# Design review: a minibinder against a Nocardia HNH nuclease domain protein

The starting design was a 79-residue minibinder with two helices joined by a loop. Both helices lay against an HNH nuclease domain-containing protein from Nocardia, whose sequence here may cover just one domain. All structures and outcomes below were computed, and none was measured in an experiment.

Target sequence: MSTWPKSRPRSPRRRYTGATPAVLMLVKSRAGGRCERCAAPIPTTAEVHHRIPRGMGGTRDPRVNRPSALVVLCPQCHRRIESYREKARLDGWLVRRTSNPAEVAIESRLHGRVLLADDGSVVSVGGDAA

Starting binder sequence: NYIEYMIKYLIELLIELYKYYERVKSQEQDDGDGDGGDDEAAAARARRRREQMQEIMLVMELLMRQLMMLIRQMRRQQQ

Folding the sequences together gives this model.
């Protein structure tokens, strides 16, 4: 099923920058109750990190809210990514606005080196059957 | 160990998803009343709601399959 919604309606009443609860549950199920960077256990209430920084709240690009752009992180890994942004980008945890997050691999202790697909699946990179 | 934890984790996700499903279903009444008679706008809202419902049902099915697999794994470990 590849029927993810297009950009939001042109209504200017408020800014909406969050993923739908269904997408959040899909991403959390992919994570399986663990941080996707370090594999430490985390609760269902853990926040979901956007790989593409949304910036000044002007973006309505639907790609930022697809499963490929979202990861579940424990607070320690979230802080580390924010503190070491160049390394986070090299490891795929931060993705440029000009890039497709489904095409940028992450270095994950939980999944291995993988691509995150928009259907919530995980795809190994480089021929390894991780 | 982590299997029991993951089973509880998925059950909590399913409960949250069911609550969301109920909220989306109830919005059908609210959307129909407020915007007047623009047929294109009404059709677009109906299409988005159908897409939302399909998305929810797809994710529910995935979570249920994952839960069943974990329960089977737990049973094998108890043999």
């Amino acid at each position: 099923m590849s029927t993810w919604p297009k950009s939001r309606p042109r209504s200017p009443r408020r800014r909406y920058t969050g993923a739908t609860p269904a997408v959040l549950m899909l991403v959390k199920s992919r994570a399986g109750g663990r941080c996707e960077r370090c594999a430490a256990p985390i609760p269902t209430t853990a926040e979901v990190h956007h790989r593409i920084p949304r910036g000044m709240g002007g973006t309505r690009d639907p790609r930022v809210n697809r499963p490929s752009a979202l990861v579940v992180l424990c607070p320690q890994c979230h802080r580390r990514i924010e503190s070491y942004r160049e390394k986070a980008r090299l490891d795929g945890w931060l993705v440029r606005r000009t890039s497709n997050p489904a095409e940028v691999a992450i270095e994950s202790r939980l999944h291995g080196r993988v691509l995150l697909a928009d259907d919530g699946s995980v795809v190994s990179v480089g021929g390894d059957a991780a | 160990n982590y299997i029991e934890y993951m089973i509880k984790y998925l059950i909590e996700l399913l409960i949250e998803l069911y609550k969301y499903y109920e909220r989306v279903k109830s919005q059908e009444q609210d959307d129909g009343d407020g915007d007047g008679g623009d047929d294109e706008a009404a059709a677009a809202r109906a299409r988005r709601r159908r897409e939302q419902m399909q998305e929810i049902m797809l994710v529910m099915e995935l979570l249920m399959r994952q839960l069943m697999m974990l329960i089977r794994q737990m049973r094998r470990q108890q043999q």

Helix 1 of the binder made most of the contacts. Its Y2 rested on target loop residues R34 and P41, while Y5 hydrogen-bonded to the backbone of target G33 and I42. Binder Y9 bonded to the backbone of target K28, and E12 to target T44. Binder L10, L13, L17 and Y20 followed the target's helical stretch from S29 back to P21. On helix 2, E55 hydrogen-bonded to target T20, V59 met target A22 and L26, and L63 met target S29.

Each mutant was built from the working design, meaning the best so far, and compared with it. All mutations are in the binder.

## 1. E16I, Q52E, E55F

Together, E16I, Q52E and E55F likely favored complex formation, and the mutant became the working design. I16 settled against target M25, which the glutamate had only grazed. F55 gave up the hydrogen bond to target T20 but spread across A22, V23 and L26, while E52 brushed target T20 and A22. Replacing charged side chains beside this nonpolar patch plausibly helped, though no mutation was tested alone.

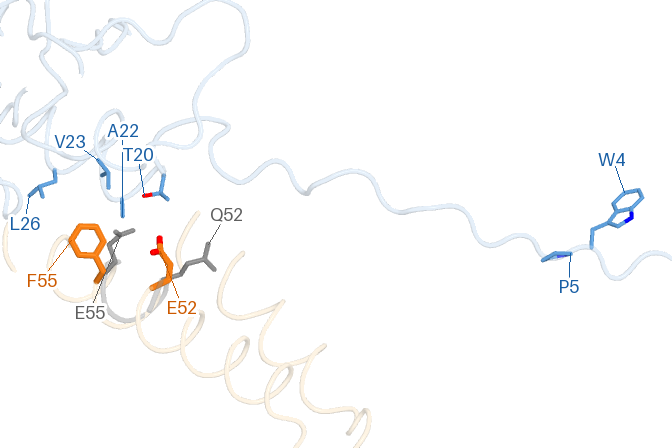
E55F and Q52E near target T20, A22, V23 and L26, with old side chains in gray, new ones in orange and target residues in blue. Only one of the repeated predictions is pictured each time, with dashes for its possible hydrogen bonds; the discussion ignores those that don't recur across predictions.

## 2. Y2L, Y9W, Y20A

The Y2L, Y9W, Y20A form was predicted to grip the target far less tightly. L2 hardly reached target R34, and A20 kept target P21 but lost A22. W9 added contact with target P43 and moved its backbone hydrogen bond from target K28 to I42. The smaller side chains at either end of the contact strip may have outweighed anything the larger ring offered.

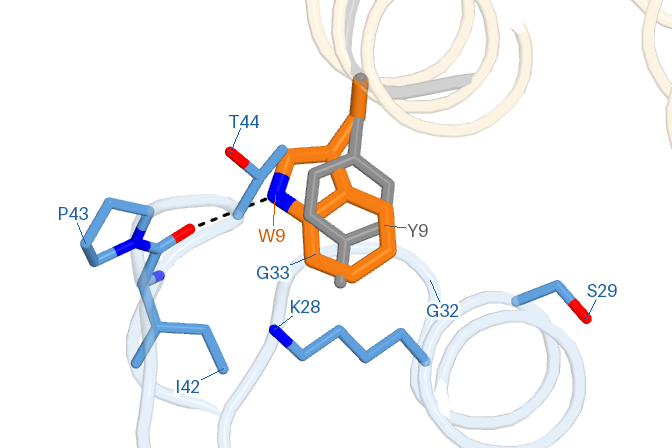
Y9W among target K28, G32, G33, I42, P43 and T44.

## 3. Y9L, L17Y, E52S

Y9L, L17Y and E52S amounted to a probable severe impairment. The binder adopted a different pose, with none of the three positions in lasting contact. Leucine could not supply Y9's hydrogen bond to target K28, and tyrosine may have been too bulky for L17's place on target A22 and M25.

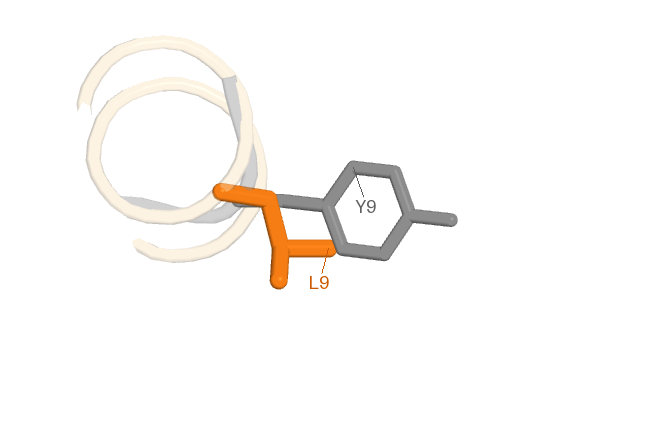
Y9L, with the old binder laid onto the new pose and no target residue close enough to draw.

## 4. Y2G, Y5F, L17I

Y2G, Y5F and L17I seemed to hurt badly, and no reliable complex was predicted. Glycine removed the side chain that had met target R34, and phenylalanine lacked the hydroxyl available for bonding to the backbone of target G33 and I42. Isoleucine reshaped the residue facing target A22 and M25. Any of these could have mattered.

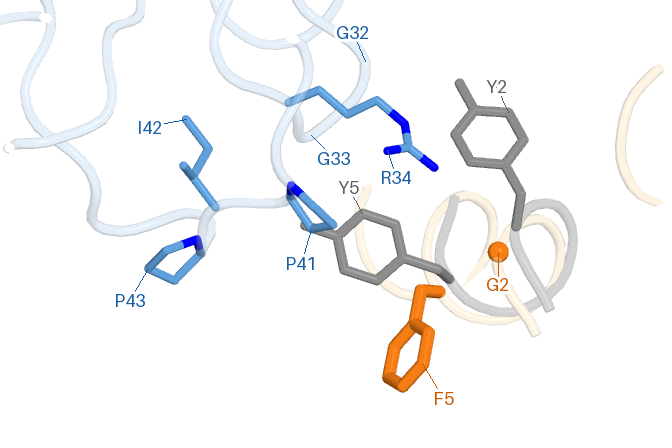
Y5F and Y2G laid onto the earlier pose, near target G33, R34, P41 and I42.

## 5. Y20W, E52W, L63S

After Y20W, E52W and L63S, the binder showed a large loss in predicted affinity, with no dependable placement. Two bulky rings arrived where the old side chains had approached target A22, possibly crowding it. Serine also removed the nonpolar bulk that L63 had set against target S29.

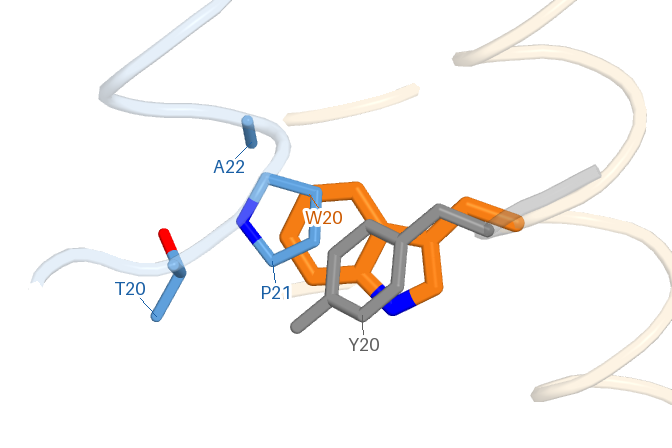
Y20W laid onto the earlier pose beside target T20, P21 and A22.

## 6. Y2W, E12S, V59F

According to the model, Y2W, E12S and V59F likely diminished binding sharply, leaving the pose uncertain. Serine may have been too short to keep E12's hydrogen bond to target T44. The new rings may also have fitted poorly where Y2 had met target R34 and the compact V59 had met target L26.

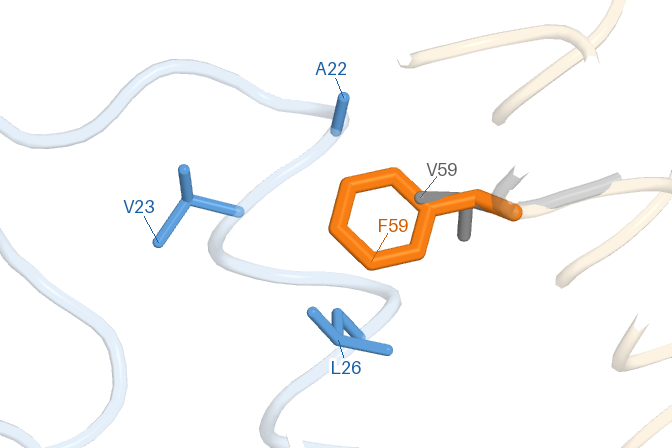
V59F laid onto the earlier pose beside target A22, V23 and L26.

## 7. Y20F, I56E, Q66P

Y20F, I56E and Q66P likely disfavored complex formation strongly, and no credible pose emerged. Y20 had leaned on target P21 and A22, while I56 and Q66 had only skimmed target A22 and S29. The damage may have been to the binder itself, since proline disrupts helices and glutamate put a charge in a nonpolar position.

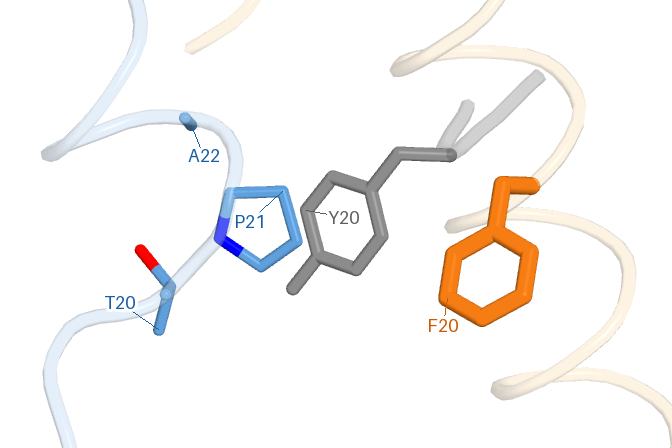
Y20F laid onto the earlier pose next to target T20, P21 and A22.

## 8. Y9W, G36D, L63I

The Y9W, G36D, L63I form was predicted to grip the target more tightly and became the working design. W9 retained tyrosine's contacts with target K28, G32, G33 and T44, added P43, and bonded to the backbone of I42 instead of K28. I63 stayed on target S29, and D36 in the binder's loop made no lasting contact.

Elsewhere, binder Y5 picked up target P41, L10 engaged target S29, and Q66 bonded to the S29 backbone. The broad indole plausibly suited the exposed backbone around the target's glycines. Still, it had made the same contacts in mutant 2, so the gain belonged to the combination.

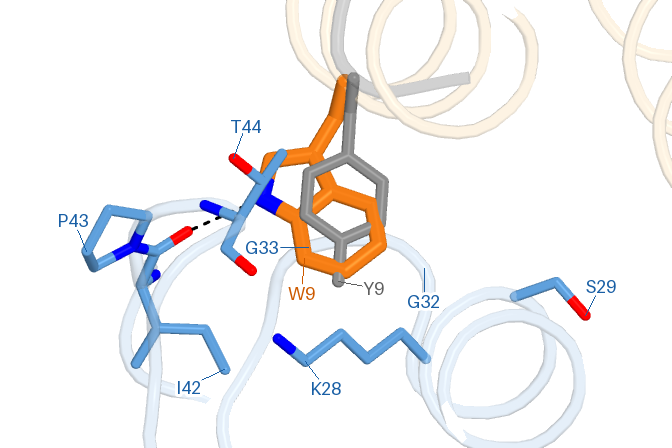
Y9W beside target K28, G32, G33, I42, P43 and T44.

## 9. Y2L, M6Y, E52R

Y2L, M6Y and E52R were a probable major impairment. L2 lost target R34, R52 lost the glutamate's light touch on target T20 and A22, and binder Y5 slipped off target P41. Y6 came no more than lightly against target G32, like the methionine before it. A flat ring at position 2 may have suited the arginine better than leucine did.

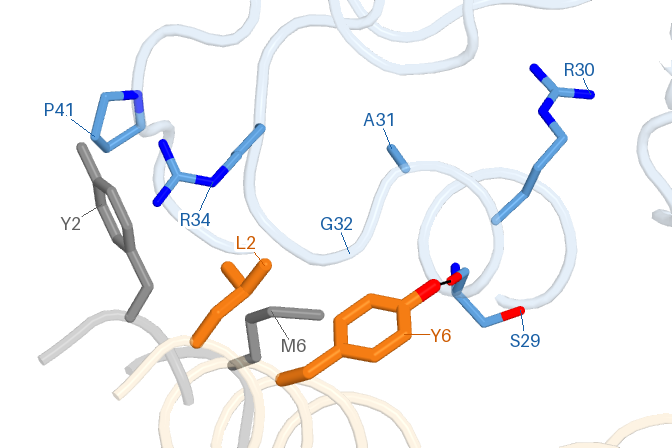
M6Y and Y2L near target G32, R34 and P41.

## 10. W9Y, Y20K, F55L

W9Y, Y20K and F55L seemed to hurt greatly, with no trustworthy pose predicted. Tyrosine at position 9 had been compatible with earlier designs, which cast more suspicion on the other mutations. They removed the rings covering target P21, A22 and V23 and brought a charge to that nonpolar patch.

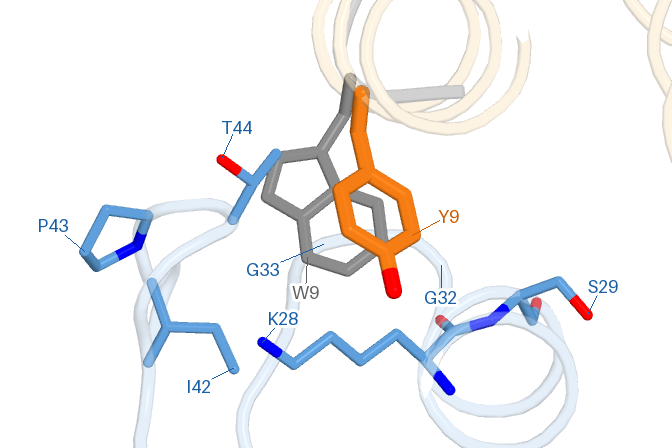
W9Y laid onto the earlier pose among target K28, G32, G33, I42 and P43.

## 11. L10A, L17F, E52M

After L10A, L17F and E52M, predicted affinity fell far below that of the working design, and the binder could not be placed reliably. Alanine shortened the side chain meeting target S29, and methionine replaced a residue at the interface's fringe. Phenylalanine, like tyrosine earlier, may have fitted poorly against target A22 and M25.

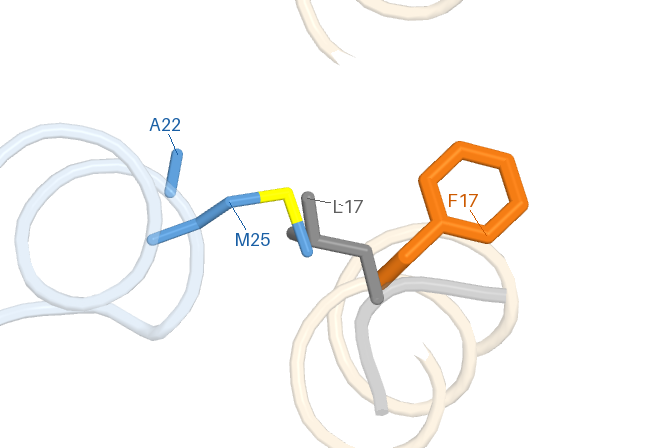
L17F next to target A22 and M25.

## 12. Y2L, L17Q, I56V

From the model, Y2L, L17Q and I56V likely diminished binding a great deal. Yet L2 still met target R34, Q17 still lay on target A22 and M25, and V56 grazed target A22 as before. The contacts did not explain the drop, although a polar amide on a nonpolar surface could have been costly.

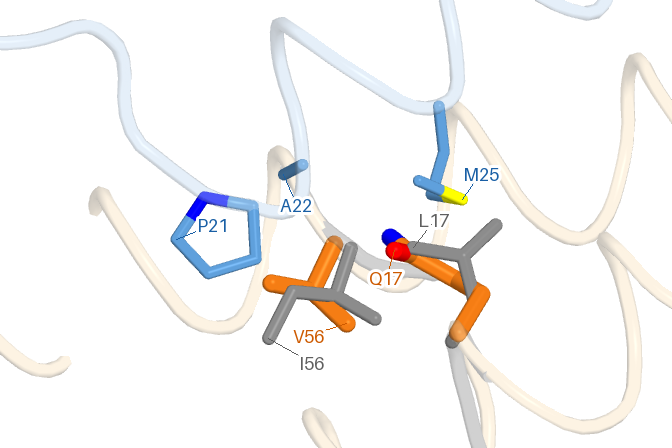
L17Q and I56V near target P21, A22 and M25.

## 13. Y5W, L13S, F55S

Y5W, L13S and F55S likely disfavored complex formation heavily, leaving no convincing pose. L13 had spanned target M25, K28, S29 and T44, and F55 had covered target A22 and V23. Serines could fill neither space. Tryptophan may also have been ill shaped for Y5's bonds to the target loop backbone.

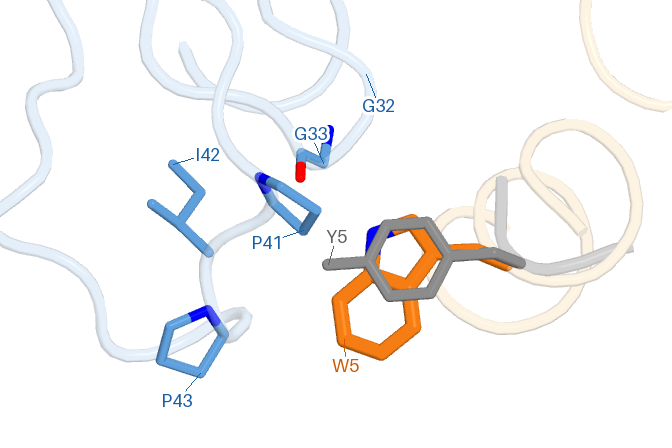
Y5W laid onto the earlier pose near target G33, P41 and I42.

## 14. W9Y, L17I, Y20W

The W9Y, L17I, Y20W form was expected to grip much less tightly, and its placement was uncertain. The mutations exchanged the ring that reached target P43, altered the branching against target A22 and M25, and enlarged the ring on target P21. Each had already appeared in a mutant that fared poorly, so their effects remained entangled.

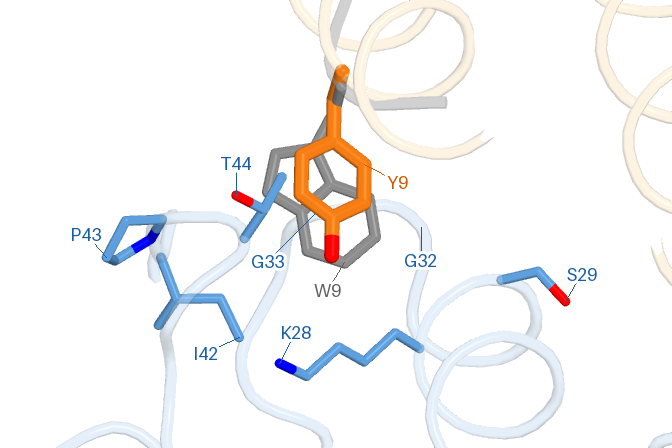
W9Y laid onto the earlier pose beside target K28, G33, I42, P43 and T44.

## 15. L10F, F55N, I56V

L10F, F55N and I56V were a probable impairment, though a milder one. F10 kept target S29 and added G32, and V56 still brushed target A22. N55 lost target V23 and scarcely reached A22, suggesting that a small polar residue covered this patch poorly. Binder Y2 also lost target R34, L17 lost target A22, and Q66 lost its bond to target S29.

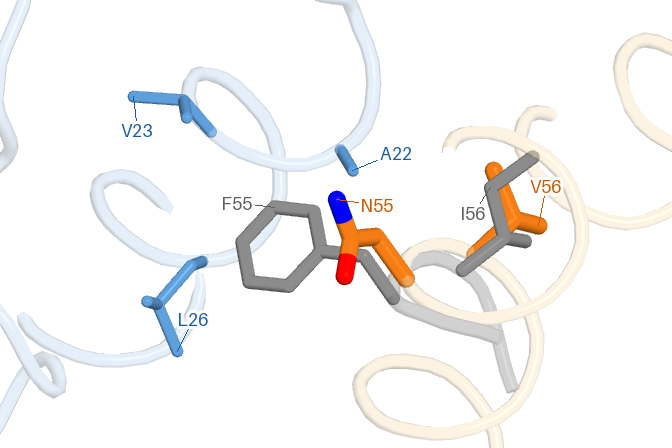
F55N and I56V beside target A22, V23 and L26.

## 16. Y5F, Y20W, I56L

Y5F, Y20W and I56L seemed to hurt considerably, and no dependable complex was modelled. Position 5 again lost its ability to hydrogen-bond to target G33 and I42. That was a plausible cause, but so was the larger ring over target P21. Position 56 had made only slight contact with target A22.

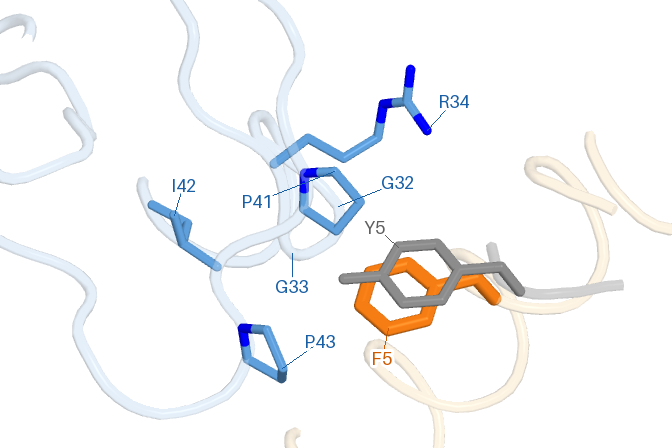
Y5F near target G33, R34, P41 and I42.

## 17. Y5H, M6K, G37A

After Y5H, M6K and G37A, predicted affinity was about level with the working design, which was kept. H5 preserved the bonds to the backbone of target G33 and I42 but lost P41, suggesting that another polar ring could serve here. K6 rested on target G32, and A37 made no lasting contact. Binder W9 gained a bond to the backbone of target K28, while L13 lost target T44 and Q66 lost its bond to target S29.

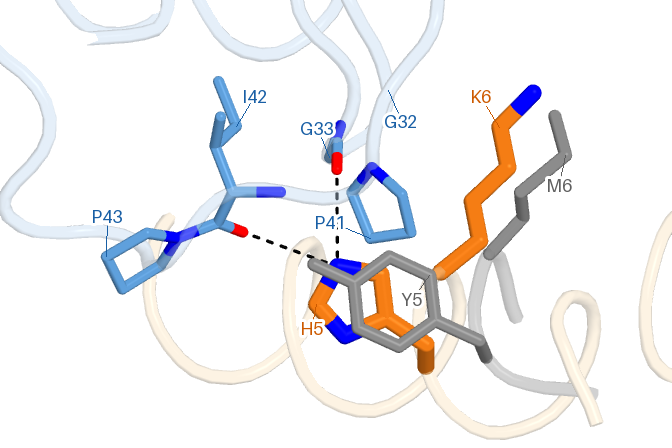
Y5H and M6K near target G32, G33, P41 and I42.

## 18. Y5Q, L10M, Q66V

In the model, Y5Q, L10M and Q66V likely diminished binding steeply. The pose shifted, and none of the new residues held the target. Flexible glutamine did not reproduce Y5's bonds to target G33 and I42, hinting that polarity alone was insufficient. Positions 10 and 66 both left target S29.

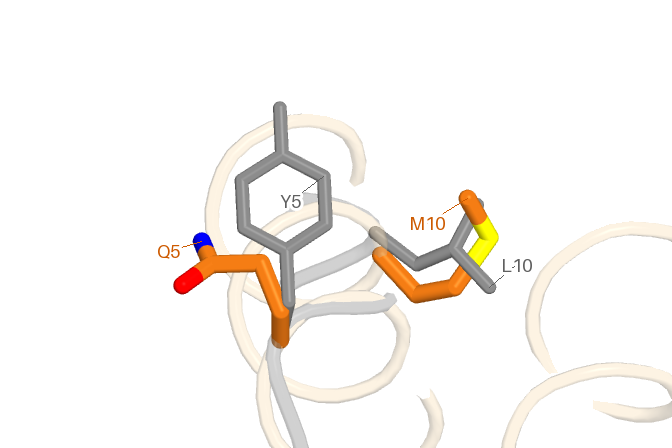
Y5Q and L10M, with the old binder laid onto the new pose and no target residue near enough to draw.

## 19. Y5R, L13K, I63H

Y5R, L13K and I63H likely disfavored complex formation strongly, and no reliable pose was found. Arginine replaced the ring bonded to the target loops, and histidine replaced the nonpolar contact with target S29. Lysine put a positive charge at the center of the interface beside target K28, where burial and repulsion could both have been costly.

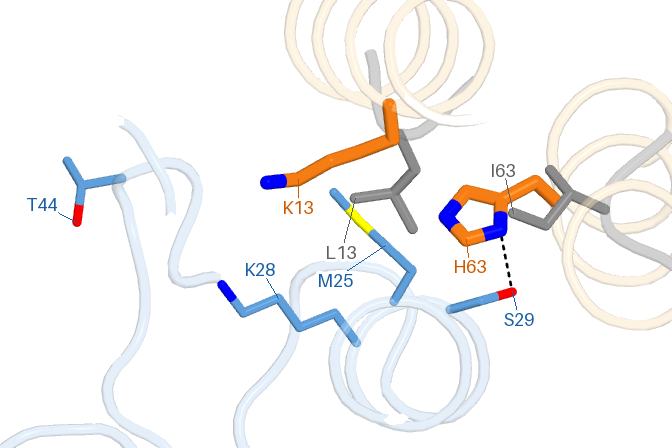
L13K and I63H laid onto the earlier pose near target M25, K28, S29 and T44.

## The best design and what the target wants

Mutant 8 was the best overall, carrying Y9W, E16I, G36D, Q52E, E55F and L63I. It had a confidently modelled interface and was predicted to bind far better than the start.

Final binder sequence: NYIEYMIKWLIELLIILYKYYERVKSQEQDDGDGDDGDDEAAAARARRRREEMQFIMLVMELIMRQLMMLIRQMRRQQQ

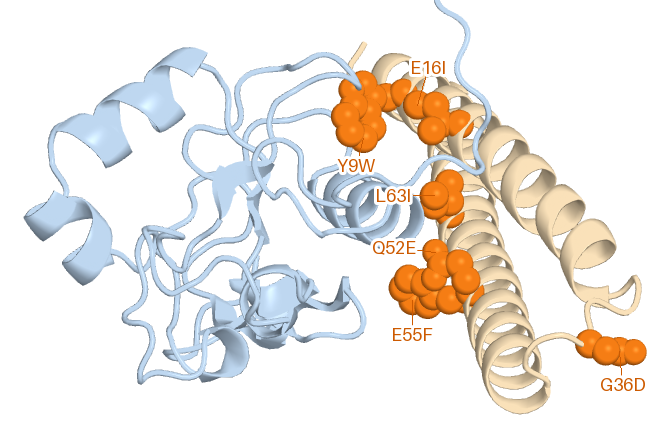
The whole final complex, with the target in pale blue, the binder in pale orange and side chains that differ from the start as orange spheres.

Because mutations always came in groups, the preferences at single positions are inferences. At the target loops, the predictions favored aromatic binder residues: Y2 against target R34, a polar ring at position 5 bonding to the backbone of target G33 and I42, and W9 reaching from target K28 to P43. Tyrosine or histidine served at position 5. Binder E12 supplied a hydrogen bond to target T44.

Along the target's helical stretch, the predictions favored nonpolar cover. Binder L13 sat at the center, with I16 and L17 on target M25, Y20 on target P21, F55 on target A22 and V23, and V59 on target L26. Binder L10 and I63 flanked target S29, whose backbone bonded to Q66.

The modelled results argued against polar or charged replacements at binder positions 13, 17, 55 and 63, loss of the polar ring at position 5, and proline in helix 2. Extra bulk was no general remedy, since every mutant that replaced Y2, L17 or Y20 was predicted to bind much worse, whether the new side chain was large or small.